# Edits to a minibinder designed against PncC

The starting design is a 63-residue minibinder that lays three β-strands against the bacterial nicotinamide-nucleotide amidohydrolase PncC. All structures and binding effects described here are computational predictions, not measurements.

Target sequence: MREHLSNGYDCDMSDSALLEAAKVLADHSLAKGLRVTVAESCTGGWLAKCCTDLPGSSDWFECGWVTYSNEAKSQSLGVDPELIRQEGAVSQAVVEAMAAGALERAQCDLACAISGVAGPSGGTESAPVGCVWFAFLRTGEEMRSERRDFPGGRDTVRRESVLHALRRLAEEISL

Starting binder sequence: GEKRKVLKAVKYKSRGRIKVIIYYKREGEDRLRIEAILKEDVEEYIKKVLESSIEILREALSQ

Here is the predicted structure of the unmutated complex.
């Protein structure tokens, strides 16, 4: 029997963790009647994919952006190009501006934005490979943002960023 | 409270509720800060901002 051919594939203990984190976020969003939007850069749409993996996601998940280039952050989310030039795309200021732009444009209750350096190249002294900024903005709350520094390769940095965002979004709702 | 200067506010509508995103700086800081509130809460927000300014003036005048 070859059920175990994909056993390390199911391993994805991290994929199971993503699905479970998405389910918690969905349950909290539905219980509170909140609509959620996301703005991604280095995660490439993976956060939105996780949100939409669950049946019924259209009842709580509104939309997301993948603003992979600096120009896309400005054109799609209204991030000031001068802010990006001054602070860099992977910065507290820029990720907060991304979250605010997403919240307003998606007309939602809660937004998350992610901007980071997944690697293997693209790091700077202020934002080395593995540096990822997150921002969360909910109506009634002040913006919250945070930096994490993830070890490992490109896929690991992206996966851990998505997991962190799903869990923190759920926490923003349970507050 | 802490003194702040509101720099920009963006209004939007979400499911029949009007909401406002406020961009501001705290006195002595260059960092831009952002929060979101309901339109109904704008008046209370204004009072809090004005009250901190009034408190500073009163402190300067007291003894």
């Amino acid at each position: 029997m070859r059920e175990h051919l994909s056993n390390g594939y199911d391993c994805d203990m991290s994929d199971s963790a993503l699905l479970e984190a998405a389910k918690v976020l969905a349950d909290h969003s539905l219980a509170k009647g909140l609509r959620v939007t996301v703005a991604e850069s280095c995660t490439g749409g993976w956060l939105a994919k996780c949100c939409t993996d669950l049946p019924g996601s259209s009842d709580w998940f509104e939309c997301g952006w993948v603003t992979y280039s600096n120009e896309a952050k400005s054109q799609s989310l209204g991030v000031d190009p001068e802010l990006i030039r001054q602070e860099g795309a992977v910065s507290q200021a820029v990720v907060e501006a991304m979250a605010a732009g997403a919240l307003e444009r998606a007309q939602c209750d809660l937004a998350c934005a992610i901007s980071g350096v997944a690697g293997p190249s693209g790091g700077t002294e202020s934002a080395p490979v593995g540096c990822v900024w997150f921002a969360f903005l909910r109506t009634g709350e002040e913006m919250r943002s945070e930096r994490r520094d993830f070890p490992g390769g490109r896929d690991t940095v992206r996966r851990e960023s998505v997991l962190h965002a799903l869990r923190r979004l759920a926490e923003e709702i349970s507050l | 409270g802490e003194k702040r200067k509101v720099l920009k506010a963006v209004k939007y509508k979400s499911r029949g509720r009007i909401k406002v995103i406020i961009y501001y700086k705290r006195e002595g800081e260059d960092r831009l800060r952002i929060e979101a509130i309901l339109k109904e809460d704008v008046e209370e927000y204004i009072k809090k901002v004005l009250e901190s300014s009034i408190e500073i003036l009163r402190e300067a005048l007291s003894q």

The binder's first strand runs past target L103, E104 and Q107, and its second reaches target A100, D109, T139 and E142. The third forms backbone hydrogen bonds with target G140, E141 and M143. Each variant is compared with the reference, the best design so far, which at first is the starting design. Edits always name binder residues.

Variant 1. The edits are V10N and E35D. V10, in the first strand, packs against target E104, while E35, in the third, rests on target E142 despite their like charges. With this pair, the binder is predicted to end up binding far worse, and no reliable placement is found. Asparagine and aspartate both favor strands less than the residues they replace, which may unsettle the sheet.

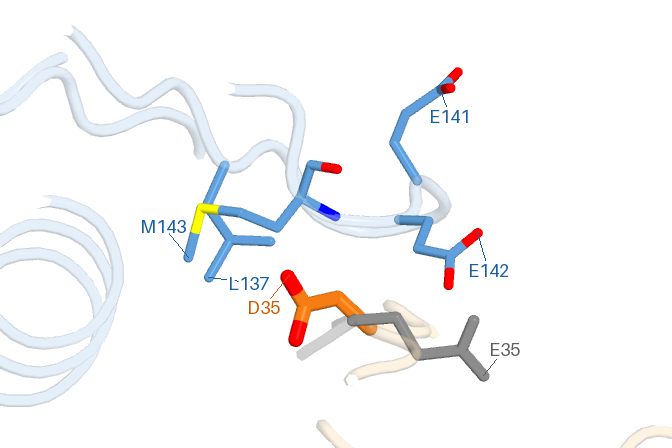
E35D is overlaid on the reference pose near target L137, E141, E142 and M143, with the old side chain gray, the new one orange and target residues blue. The close-ups each come from a single predicted structure, whose polar contacts are dashed; only those that persist from model to model count as bonds in the text.

Variant 2. The edits are R31F and A36F. R31, in a loop, hydrogen-bonds to target Q92 and forms a salt bridge with E96. A36, in the third strand, touches target L137 and pairs its backbone with G140 and E141. For this variant, the predicted strength of binding shrinks sharply, and its position on the target is uncertain. Phenylalanine cannot supply the polar bonds of R31, and at 36 its ring may be too large for the space beside the paired backbones.

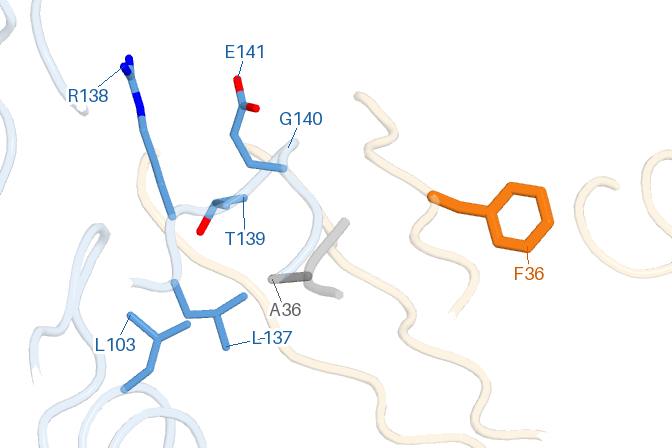
A36F is overlaid on the reference pose among target L103, L137, T139, G140 and E141.

Variant 3. R31Y replaces the partner of target Q92 and E96. I34R replaces a third-strand residue that packs against target E96, A100 and M143 and shares backbone hydrogen bonds with M143. When these edits enter the reference, modelled binding is greatly weakened, with no dependable docking. Tyrosine lacks the charge for the salt bridge, and arginine probably suits the largely nonpolar patch under I34 poorly.

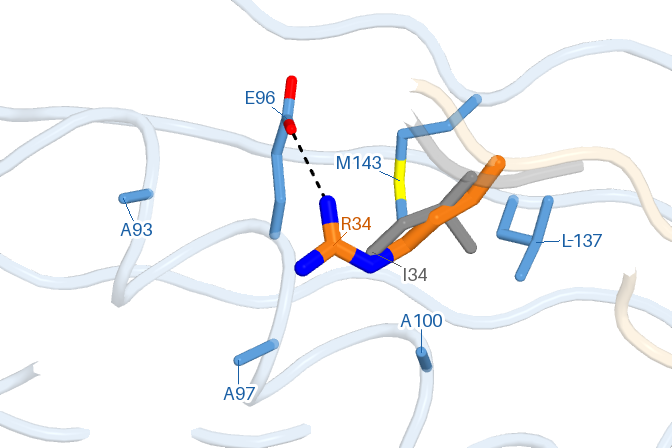
I34R is shown with target E96, A97, A100, L137 and M143.

Variant 4. The edits are V10I and K13R, both in the first strand. V10 contacts target E104, and K13 hydrogen-bonds through its backbone to target Q107. In the prediction, the pair appears to compromise binding severely, leaving the arrangement of the complex unresolved. Both edits are conservative, and the original contacts do not explain so large a loss.

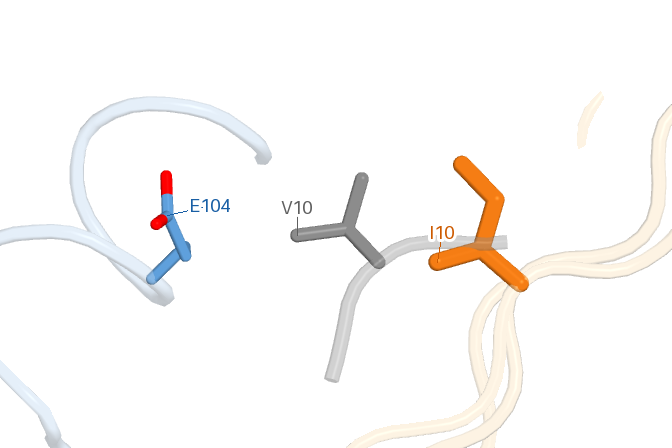
V10I is overlaid on the reference pose beside target E104.

Variant 5. R31K changes the arginine bonded to target Q92 and E96, and L38F changes a third-strand leucine resting on target T139. The binder is expected to end up binding much worse, and it has no credible position on the target. Lysine keeps the charge but lacks arginine's reach and its broad hydrogen-bonding group. That difference or the bulk of F38 could be responsible.

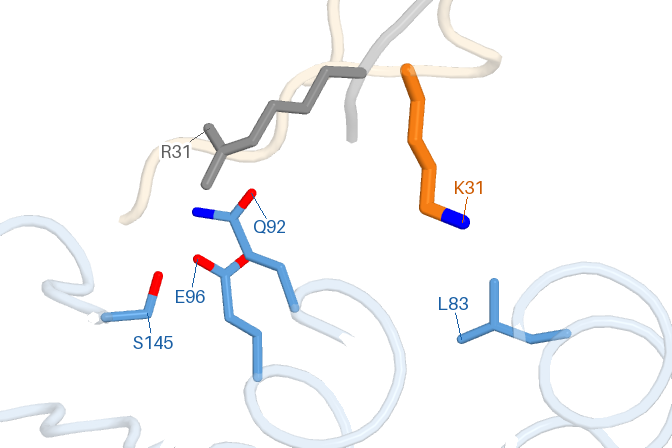
R31K is overlaid on the reference pose near target L83, Q92, E96 and S145.

Variant 6. The edits are R15N and A36Q. R15, in the loop after the first strand, hydrogen-bonds to the backbone of target G33 and lies against R35. A36 sits against target L137. For this variant, computed binding strength falls steeply, and no trustworthy complex emerges. Asparagine is probably too short to reach G33, while glutamine brings a longer, polar side chain up to a nonpolar neighbor.

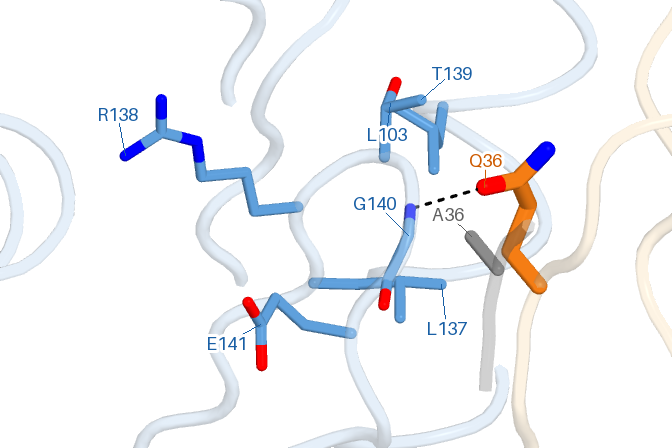
A36Q is shown with target L103, L137, R138, T139, G140 and E141.

Variant 7. E35M and A36R alter adjacent third-strand residues, which touch target E142 and L137 respectively. When they are introduced, predicted binding is heavily weakened, and the binder cannot be placed with confidence. Methionine removes a like-charge pairing, but any benefit may be outweighed by crowding from the long, charged arginine at 36.

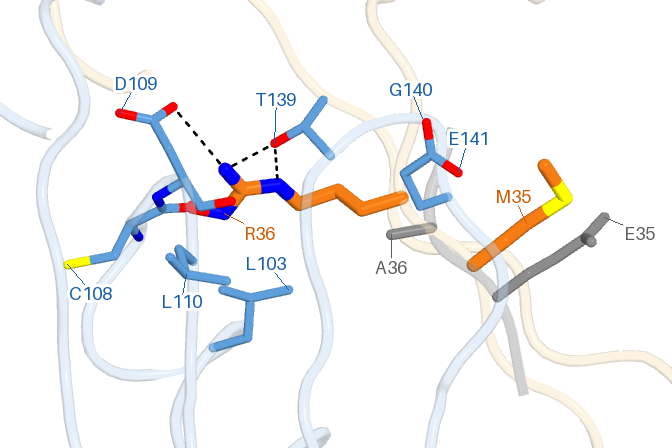
A36R and E35M are shown with target L103, C108, D109, T139, G140 and E141.

Variant 8. The edits are L32A and L38I. L32, in a loop, only grazes target E96, and L38 packs against target T139. The computation suggests that the pair badly compromises binding, and it gives no clear binding mode. These modest contacts hardly account for the result, although either leucine might help hold the binder's own shape.

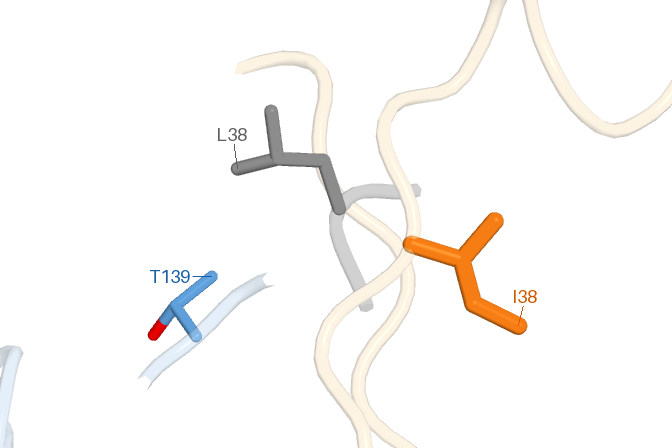
L38I is overlaid on the reference pose beside target T139.

Variant 9. R15H replaces the arginine that reaches target G33 and R35, and A36E replaces the alanine next to target L137. With these edits, the binder is predicted to bind far worse, and its docking is unreliable. Histidine has less reach than arginine, and glutamate may be forced to bury a charge against L137.

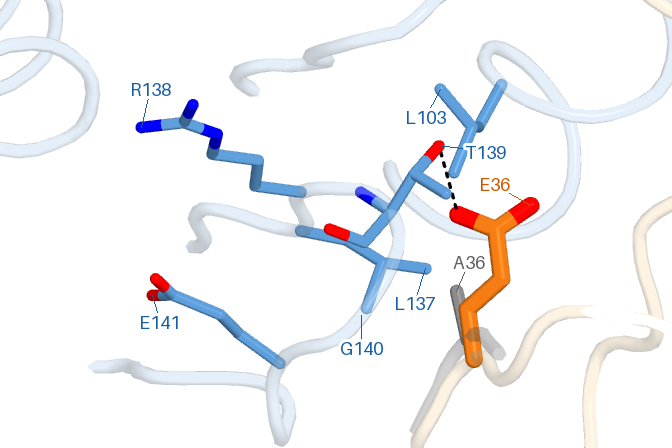
A36E is shown with target L103, L137, T139, G140 and E141.

Variant 10. The edits are S14T and R15K. S14, in the first strand, touches target Q107 and hydrogen-bonds to its backbone, while R15 bonds to the backbone of target G33. For this variant, expected binding strength drops a long way, and the complex is poorly defined. The hydroxyl and the positive charge both survive, so the exact shape of one or both side chains may matter.

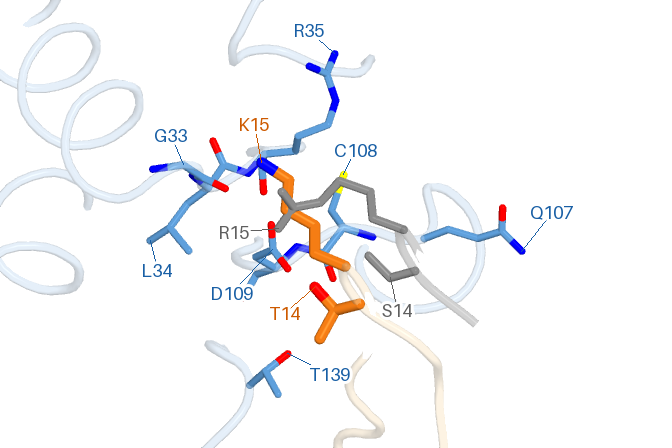
S14T and R15K are overlaid on the reference pose near target G33, R35, Q107, C108 and D109.

Variant 11. K13N changes the residue whose backbone bonds to target Q107, and I34D changes the one covering target E96, A100 and M143. When both are introduced, modelled binding is much weaker, with no convincing placement. Aspartate would give up nonpolar packing and put a negative charge near E96. The earlier loss with I34R also fits a need for a hydrophobic residue here, though neither edit is tested alone.

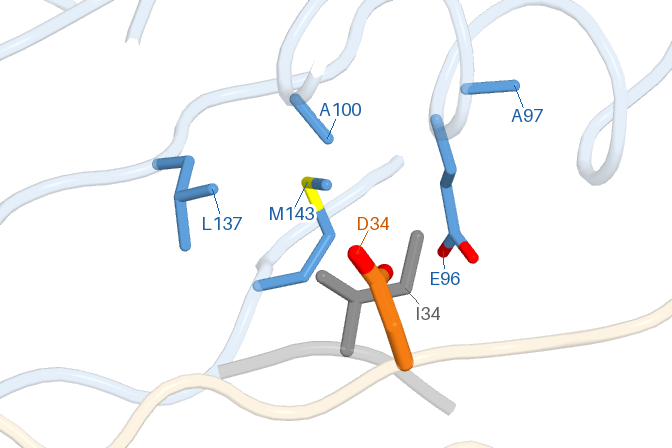
I34D is shown with target E96, A97, A100, L137 and M143.

Variant 12. The edits are A36V and I56E. A36 touches target L137 beside the backbone pairing, and I56, in the binder's second helix, has no lasting target contact. The pair appears to boost predicted binding, and both edits are carried into the new reference. V36 keeps the backbone bonds to G140 and E141 and packs against R138 and T139 as well as L137. The gain comes even though binder I21 loses contact with target A100 and L103, and binder R31 loses its bond to target Q92. Compact, nonpolar and well suited to strands, valine plausibly fills a space that cannot take phenylalanine, glutamine, arginine or glutamate. E56 also stays clear of the target, but it may contribute indirectly.

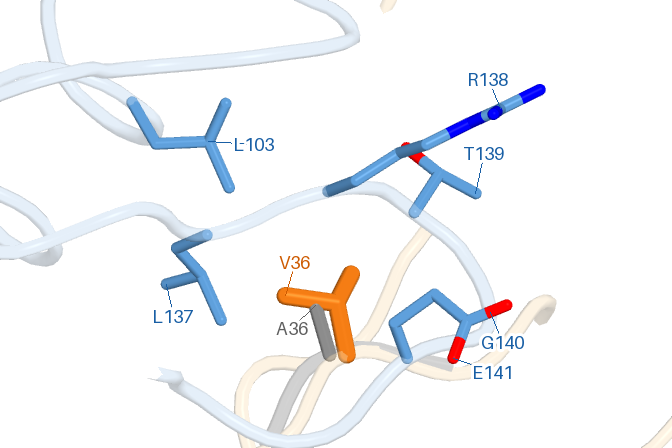
A36V is shown with target L103, L137, R138, T139, G140 and E141.

Variant 13. The edits are I18E, in the second strand, and L50E, in a loop. Neither original residue makes a persistent contact with the target. The binder is predicted to end up binding far better, and this variant becomes the reference. Neither glutamate makes a persistent contact either, so the interface contacts do not explain the gain. Replacing hydrophobic residues with charged ones might favor the modelled fold or discourage competing placements.

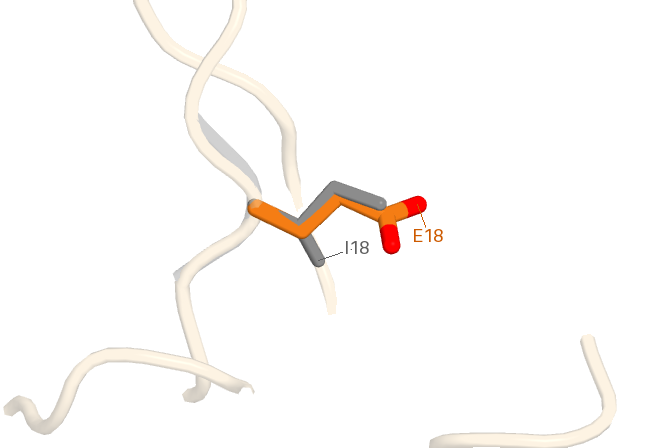
I18E is shown with no target residue close enough to be drawn.

Variant 14. The edits are K13Q and K19L. K13 bonds through its backbone to target Q107. K19, in the second strand, forms a salt bridge with target D109 and both packs against and hydrogen-bonds to T139. For this variant, the predicted strength of binding shrinks, and the reference stands. Q13 preserves the backbone bond. L19 still touches T139 but makes neither polar interaction, and binder L38 loses its contact with T139. The missing lysine amino group is the likelier cause.

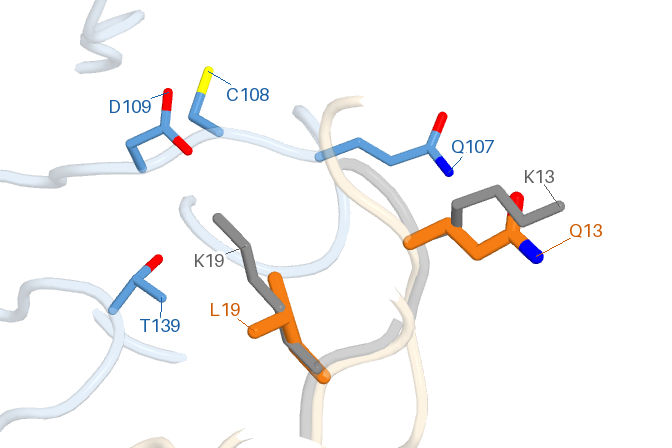
K19L and K13Q are shown with target Q107, C108, D109 and T139.

Variant 15. R15N replaces the arginine that bonds to target G33 and lies against the like-charged R35. K19Y replaces the lysine that links target D109 and T139. When these edits enter the reference, computed binding is greatly weakened. N15 hydrogen-bonds to D109 instead of G33, and Y19 keeps only the packing on T139. Binder Y12 also loses its bond to the backbone of target C108, and binder L38 leaves T139. One new hydrogen bond apparently cannot make up for the lost salt bridge and backbone anchors.

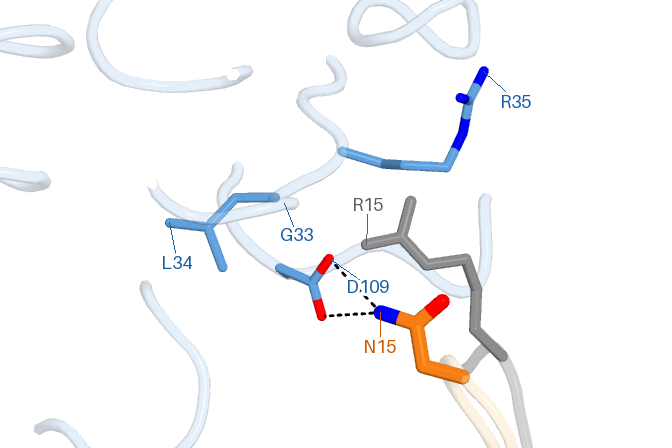
R15N is shown with target G33, L34, R35 and D109.

Variant 16. The edits are K19E and L32N. K19 engages target D109 and T139, while L32 just brushes target E96. In the model, the pair appears to compromise binding severely. N32 remains marginal, and E19 keeps the hydrogen bond and packing with T139 but sets a negative charge beside D109. Binder S14 and R15 gain packing on target Q107 and D109 respectively, while binder Y12 loses its contacts with target L103, Q107 and C108. Charge repulsion probably shifts this side of the interface. All three replacements of K19 lose the salt bridge and fare worse, which points to its importance.

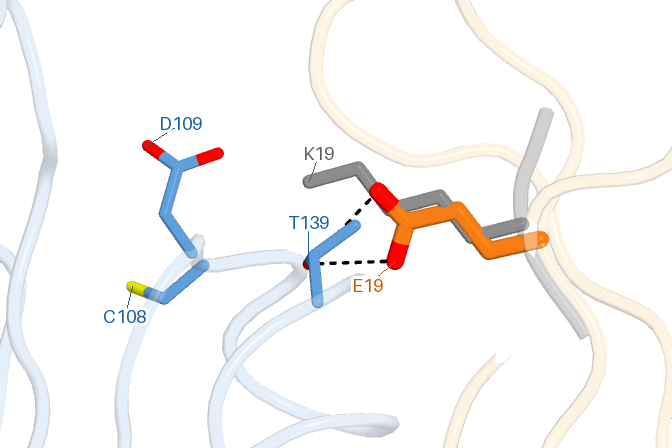
K19E is shown with target C108, D109 and T139.

The best design overall is variant 13, which carries I18E, A36V, L50E and I56E. It is predicted to bind far better than the starting design, and its interface is modelled with confidence.

Final binder sequence: GEKRKVLKAVKYKSRGREKVIIYYKREGEDRLRIEVILKEDVEEYIKKVEESSIEELREALSQ

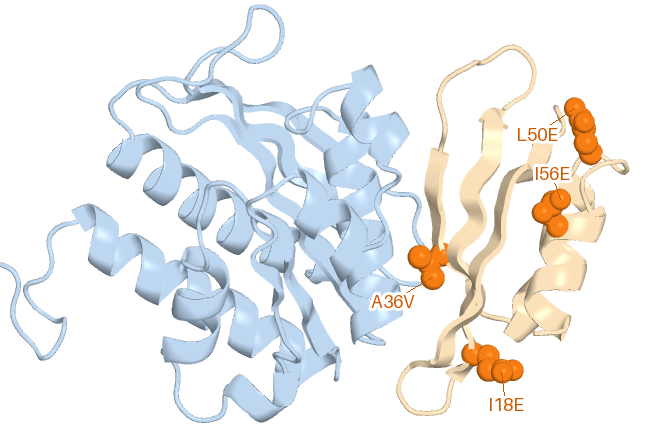
The whole final complex is shown with the target pale blue, the binder pale orange and the side chains that differ from the start as orange spheres.

The predictions favor a binder strand that pairs its backbone with target G140, E141 and M143. Along it, they favor a hydrophobic isoleucine at 34 over target A100 and M143, a compact valine at 36 against L137 and T139, and leucine at 38 beside T139. On the first strand and its loop, binder Y12 covers target L103, E104 and Q107, while Y12, S14 and R15 hydrogen-bond to the backbones of target C108, Q107 and G33 respectively. Positive side chains meet the target's acidic residues, with K19 at D109, R31 at E96, and R26 and R33 at E142. Away from the interface, the best design has glutamate in place of three hydrophobic residues.

The predictions disfavor large or polar side chains at 36, charge at 34, and loss or reversal of the positive charge at 19. Replacements of R15 or R31, even by lysine, appear only in variants expected to bind far worse. Because every variant combines two edits, these preferences for single positions remain inferences.